Mutating a minibinder against a cyanobacterial EF-hand protein

The target is an EF-hand domain-containing protein from Cyanobacteriota.

Target sequence: MNTQLVNSLVQIIESLTPEERTLLFEQLRSKSIQVTAGVCGGQPRIRNTRIPVWTLVAFRQQGADDEELLRNYPSLTSSDLSAAWAYYEQHREEGDRAIAALDEDGDG

Starting binder: QDVADMSAEELAKLIISKAKDPSVSRSEIRPILFYAHSKAKDEKAFDSSARRVYNIIDNEIKNGNLSKSTKSTLNYILKNVKILLKFGGYR

Folding the sequences together gives this model.
């Protein structure tokens, strides 16, 4: 029964130190990003969606806030956006290269 | 007129008109693009329409008699169109 399992998880999480809780959420957040050959061109994507991390990062760099992004991608949650931002920060060189290529490809 | 019913030519005209209006911010124009994306029949139909919108606006930047501010706004919108064309995204 899912309710009993959830209650047990809450008790375990409540026993964690702040540092351990941060690690737990970071590990759960990293499971929110998938890289699959042949899906989204192999780009990192949110969970099992077809929404690439680079799409979200690129729009954020163009000034879209979380509310606008969630409105336009209703399958996402605030937690999904947090995972995308964290992924970008840890793969910054890759993301910056992918986004910069828009200017070169679009102009060509 | 509903944006979902516009041709690529009508949509490009709307975006250009909004970009010329000094009371309209570029962040007010992007939702028009997102809405058109959300209402497209499929990804191929959106891509075809978006490429025409891109070309019309790009030609206006290059050949039109536009202010520097309007060109800046339109180039910003073109970058947002490229994001949808290159990276995509399922709604």
């Amino acid at each position: 029964m899912n309710t009993q399992l959830v209650n047990s998880l809450v008790q375990i999480i409540e026993s964690l130190t702040p540092e351990e809780r941060t690690l737990l959420f970071e590990q759960l957040r990293s499971k929110s990003i998938q890289v699959t050959a042949g899906v989204c061109g192999g780009q990192p994507r949110i969970r099992n969606t077809r929404i690439p991390v680079w799409t979200l990062v690129a729009f954020r760099q163009q000034g879209a806030d979380d509310e606008e992004l969630l409105r336009n991608y209703p399958s996402l949650t605030s937690s999904d956006l947090s995972a995308a931002w964290a992924y970008y920060e840890q793969h910054r060189e890759e993301g910056d290269r992918a986004i910069a290529a828009l200017d070169e490809d679009g102009d060509g | 007129q509903d944006v979902a019913d516009m041709s690529a030519e009508e949509l490009a005209k709307l975006i250009i008109s909004k970009a010329k209006d000094p009371s309209v911010s570029r962040s007010e124009i992007r939702p028009i693009l997102f809405y058109a994306h959300s209402k497209a029949k499929d990804e191929k139909a959106f891509d075809s329409s978006a490429r025409r919108v891109y070309n019309i606006i790009d030609n206006e930047i290059k050949n039109g008699n536009l202010s520097k501010s309007t060109k800046s706004t339109l180039n910003y919108i073109l970058k947002n169109v490229k994001i949808l064309l290159k990276f995509g995204g399922y709604r």

The effect of each mutation is inferred from a predicted complex, so structures and outcomes alike are computed rather than measured.

1. K82S, in binder helix 4, leaves predicted binding about the same. Lys82 hydrogen bonds to the backbone of target Leu102, whereas the shorter serine only grazes that residue. The bond appears dispensable, and the starting design remains the incumbent, the best design so far.

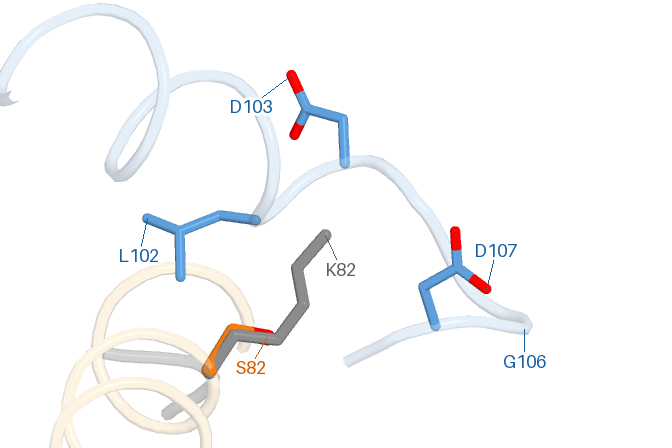
K82S beside target Leu102 and Asp103, with the old side chain gray, the new one orange and target residues blue. Dashes in these pictures mark polar contacts in a single prediction; the text goes by what most predictions agree on, which may be fewer bonds.

2. F87H, also in helix 4, makes no appreciable difference to predicted binding. Phe87 nestles among target Gln43, Trp54, Thr55, Ala98, Ile99 and Leu102, while the more polar histidine ring keeps only Thr55. A new contact between binder Arg91 and target Arg50 may offset some of the loss. Phe87 stays.

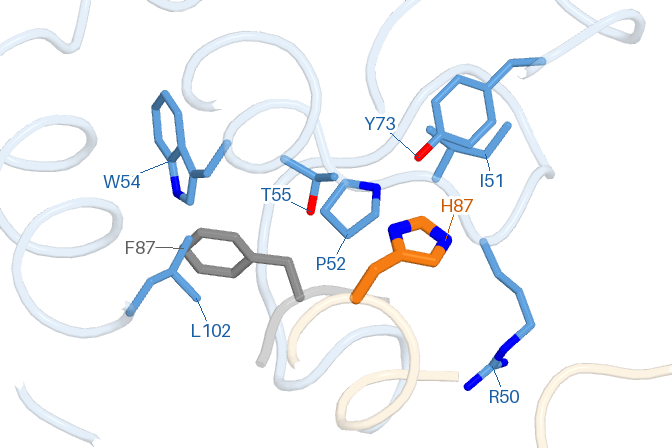
F87H with target Trp54, Thr55 and Leu102.

3. I83M is expected to give a much weaker binder. From helix 4, Ile83 rests against target Thr55, Ala58 and Phe59, but with methionine the binder cannot be placed reliably. Both side chains are hydrophobic, which suggests that the compact, branched shape of isoleucine matters. The mutation is dropped.

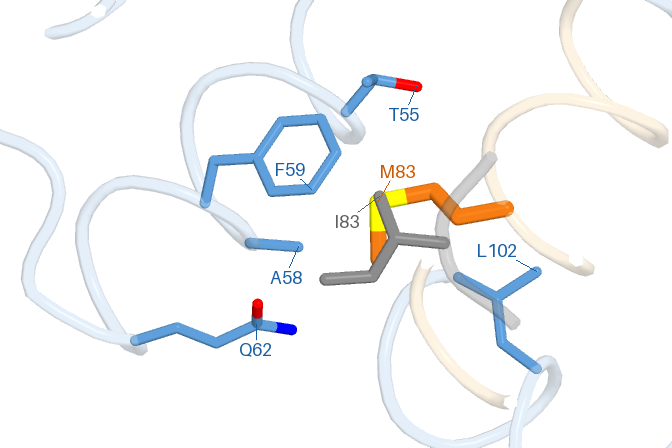
I83M facing target Thr55, Ala58 and Phe59.

4. I83W is predicted to diminish binding sharply. No dependable arrangement of the complex emerges, so there are no new contacts to inspect. The indole is plausibly too bulky for the space that isoleucine fills beside target Ala58 and Phe59. The incumbent stands.

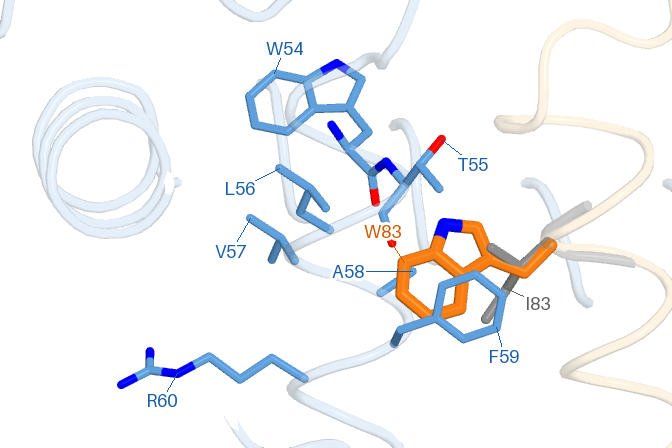
I83W laid onto the incumbent's pose, near target Thr55, Ala58 and Phe59.

5. With F87P, the design is expected to be a weaker binder. Proline gives up the broad packing of Phe87 and merely brushes target Cys40, while the salt bridge to target Asp105 passes from binder Lys86 to Lys82. Since histidine sheds much of that packing without penalty, distortion of helix 4 by proline may contribute. Phe87 is retained.

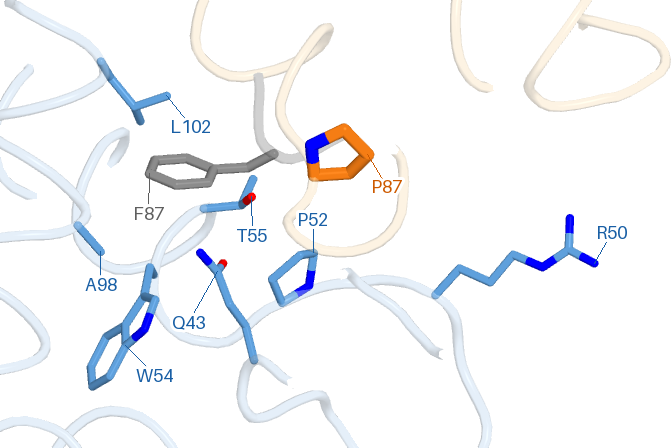
F87P among target Gln43, Trp54, Thr55 and Leu102.

6. F34Q, in helix 2, is predicted to boost binding. Phe34 lies against target Phe59, Glu68 and Asn72. Glutamine preserves those contacts, reaches target Tyr73 and hydrogen bonds to Glu68 and Asn72. Elsewhere, binder Arg30 meets target Gly63, binder Pro31 meets target Glu68, and binder His37 hydrogen bonds to target Tyr73. This partly polar patch may suit a slimmer side chain better than a phenyl ring. The variant becomes the incumbent.

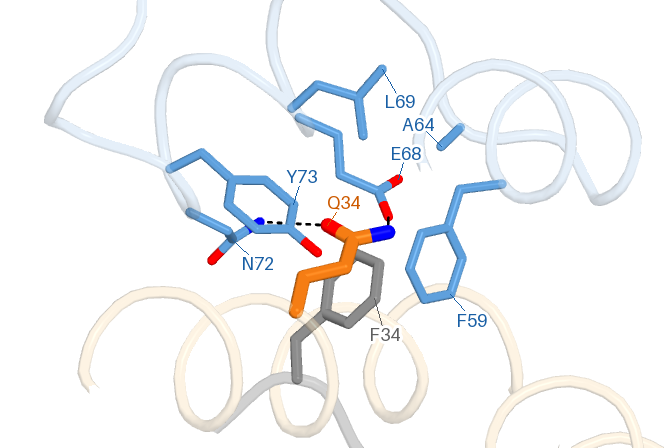
F34Q with target Phe59, Glu68, Asn72 and Tyr73.

7. R30E greatly diminishes predicted binding. Arg30, in helix 2, runs along target Phe59, Gln62, Gly63 and Ala64, hydrogen bonds to the Gln62 backbone and forms a salt bridge with target Glu68. The glutamate variant has no trustworthy docked position, probably because the mutation replaces attraction to Glu68 with repulsion. Arg30 stays.

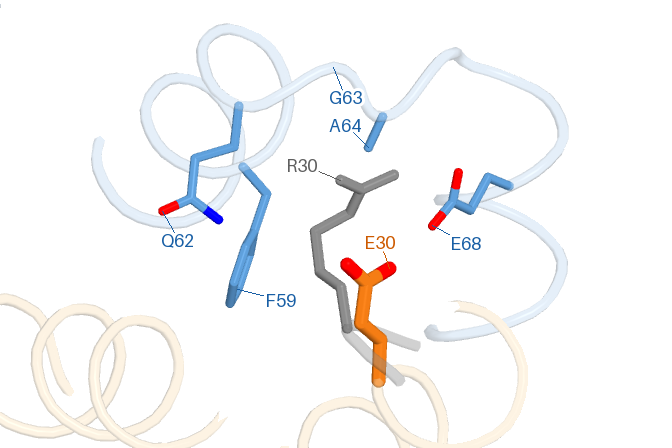
R30E near target Phe59, Gln62 and Glu68.

8. The F87V variant is expected to bind about as well as the incumbent. Valine only skims target Pro52 and Thr55, where phenylalanine covers a wide surface. The contacts do not explain why this costs so little, and the mutation is not carried forward.

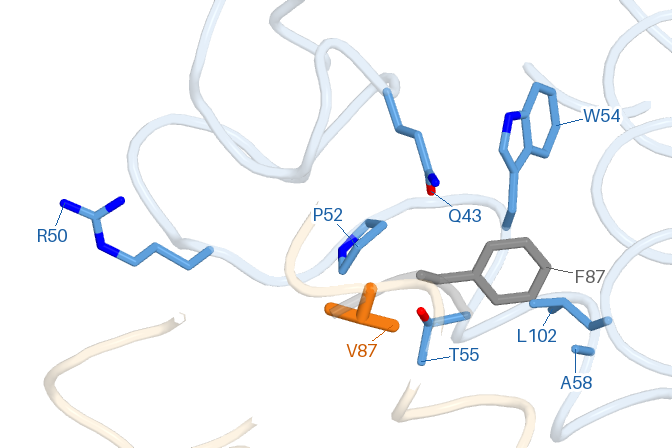
F87V beside target Pro52, Trp54 and Thr55.

9. P31S is expected to make a stronger binder. Pro31, in helix 2, leans on target Glu68, whereas serine hydrogen bonds to target Asn72. Binder Tyr90 also loses contact with target Cys40. The gain could come from the new bond, from restoring a backbone NH to the helix, or both. The incumbent now carries P31S/F34Q.

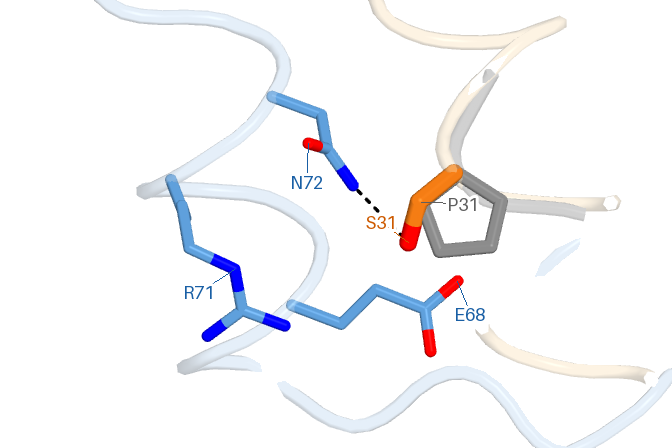
P31S facing target Glu68, Arg71 and Asn72.

10. R91Q has essentially no effect on predicted binding. Arg91, in the binder's terminal loop, makes only a glancing contact with target Gly41, and glutamine finds no consistent partner. The position seems peripheral, and this step leaves the incumbent in place.

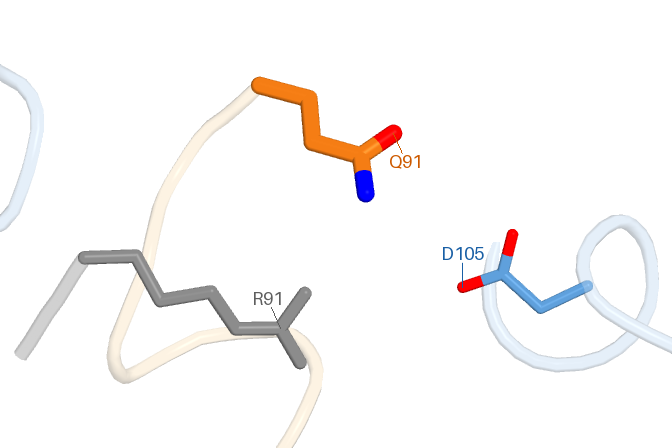
R91Q near target Asp105, with the old binder laid onto the new pose.

11. After K39Q, predicted binding is much as before. At this helix 2 position, lysine and glutamine both just reach target Pro74, so the positive charge apparently adds little to the interface. Lys39 is kept.

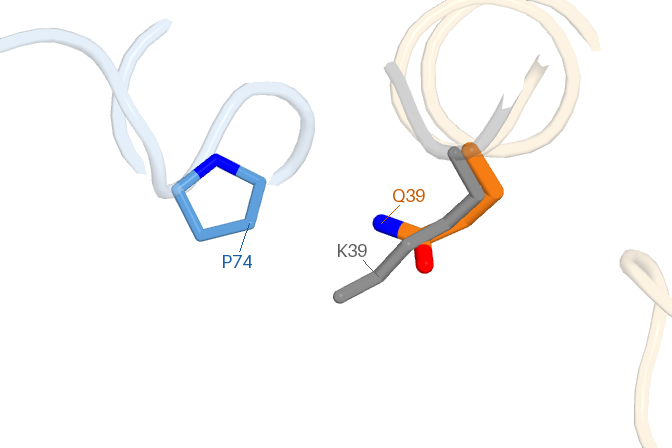
K39Q beside target Pro74.

12. I83A is predicted to diminish binding. Ala83 makes a backbone hydrogen bond to target Thr55, but the side-chain packing against target Thr55, Ala58 and Phe59 disappears, as does a contact between binder Asn80 and target Gln62. A methyl group likely leaves this space underfilled. The incumbent keeps Ile83.

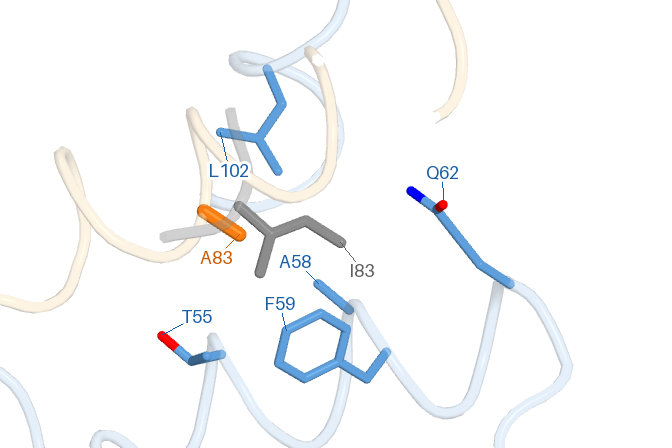
I83A with target Thr55, Ala58, Phe59 and Gln62.

13. Q34V boosts predicted binding. Valine still sits against target Phe59, Asn72 and Tyr73, but gives up glutamine's hydrogen bonds and its contact with target Glu68, which now hydrogen bonds to binder Ser27. Binder Arg30 loses its bond to the target Gln62 backbone and its contact with Gly63, and binder His37 loses its bond to target Tyr73. Improvement despite these losses suggests that a compact fit against the aromatic rings matters more here than hydrogen bonding. Val34 joins Ser31 in the incumbent.

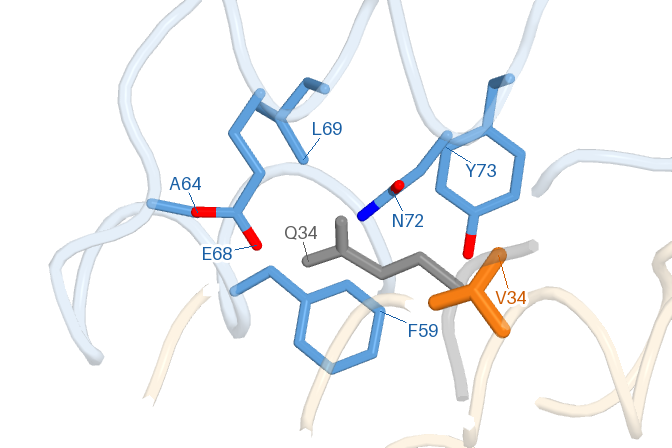
Q34V among target Phe59, Glu68, Asn72 and Tyr73.

14. K79F is expected to give neither a stronger nor a weaker binder. In the incumbent, Lys79 of helix 4 hardly engages target Gln62, while phenylalanine settles against both Gln62 and Leu102. The added packing brings no evident benefit, so the mutation is set aside.

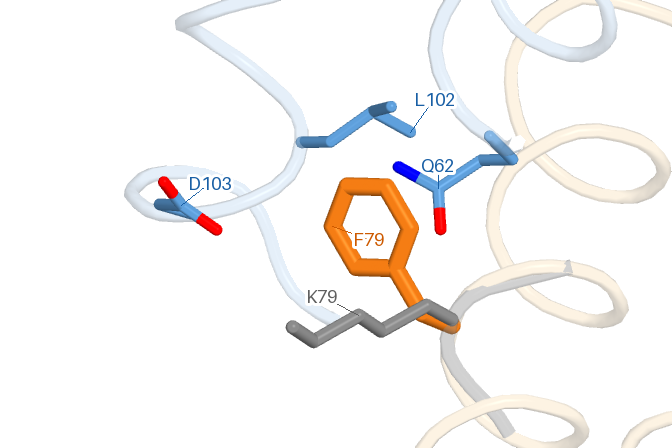
K79F near target Gln62, Leu102 and Asp103.

15. Predicted binding holds steady with Y76F, in helix 4. Removing the hydroxyl removes a hydrogen bond to the backbone of target Gln62, though the ring stays against that residue. Binder Arg30 regains its own bond to the same backbone, which may compensate. Tyr76 remains.

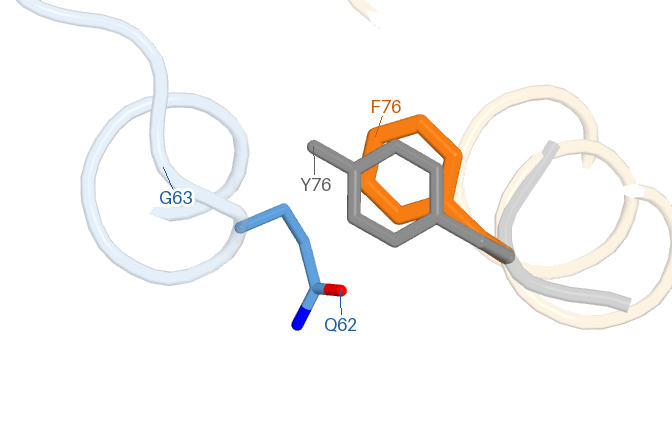
Y76F beside target Gln62 and Gly63.

16. I83K is expected to produce a far weaker binder. Isoleucine's fit against target Thr55, Ala58 and Phe59 gives way to a complex too uncertain to interpret. Lysine is long, flexible and charged, and burying it on this largely nonpolar patch would presumably be costly. The incumbent is unchanged.

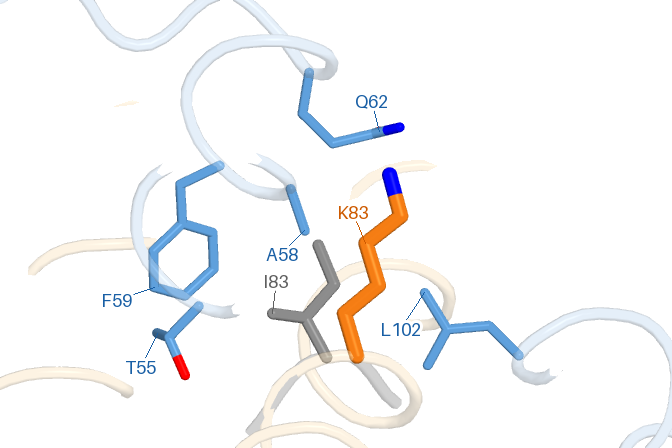
I83K laid onto the incumbent's pose, with target Thr55, Ala58 and Phe59.

17. F87S is predicted to diminish binding severely. Phe87 spans target Gln43, Pro52, Trp54, Thr55, Ala98, Ile99 and Leu102, with a backbone hydrogen bond to Gln43. Serine holds no lasting contact, and binder Lys82 also lets go of target Leu102. Given that histidine and valine are tolerated, albeit in earlier incumbents, serine may be too small and polar to cover this surface at all. The mutation is dropped.

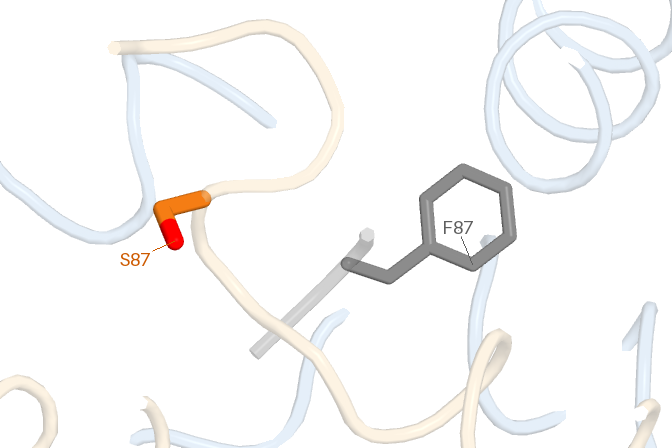
F87S with the old binder laid onto the new pose and no target residue close enough to draw.

The best design overall is the incumbent from step 13, which carries P31S/F34V relative to the start. It is expected to be a much stronger binder than the starting design, and its interface is predicted with confidence.

Final binder: QDVADMSAEELAKLIISKAKDPSVSRSEIRSILVYAHSKAKDEKAFDSSARRVYNIIDNEIKNGNLSKSTKSTLNYILKNVKILLKFGGYR

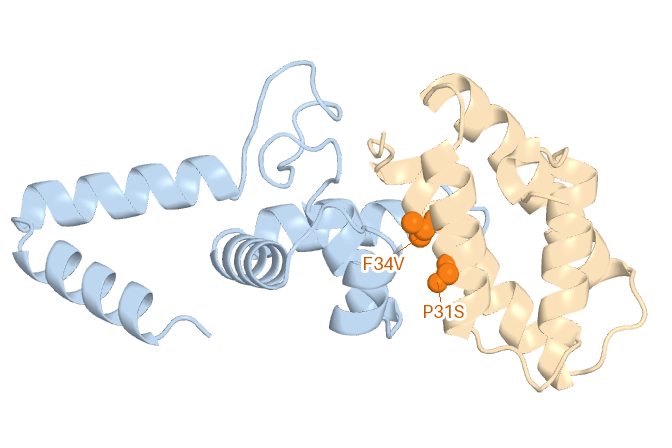
The final complex, with the target pale blue, the binder pale orange and the P31S/F34V side chains as orange spheres.

For this target, the predictions favor a hydrophobic face on binder helix 4. Position 83 is the most selective one tested: isoleucine suits target Thr55, Ala58 and Phe59, while alanine does worse and methionine, tryptophan and lysine do far worse. At position 87, phenylalanine gives the broadest coverage around target Trp54 and Leu102. Histidine and valine are tolerated there, but proline and serine are best avoided.

On binder helix 2, the predictions favor arginine at 30 opposite target Glu68, and strongly disfavor glutamate in its place. They prefer serine to proline at 31, within hydrogen-bonding reach of target Asn72. At 34, beside target Phe59 and Tyr73, glutamine improves on phenylalanine and compact valine improves on glutamine.

Binder Ser27, Asn80, Leu84, Lys86 and Tyr90 also contact the target in the final model, but their importance is untested. The mutations tried at binder positions 39, 76, 79, 82 and 91 make little predicted difference.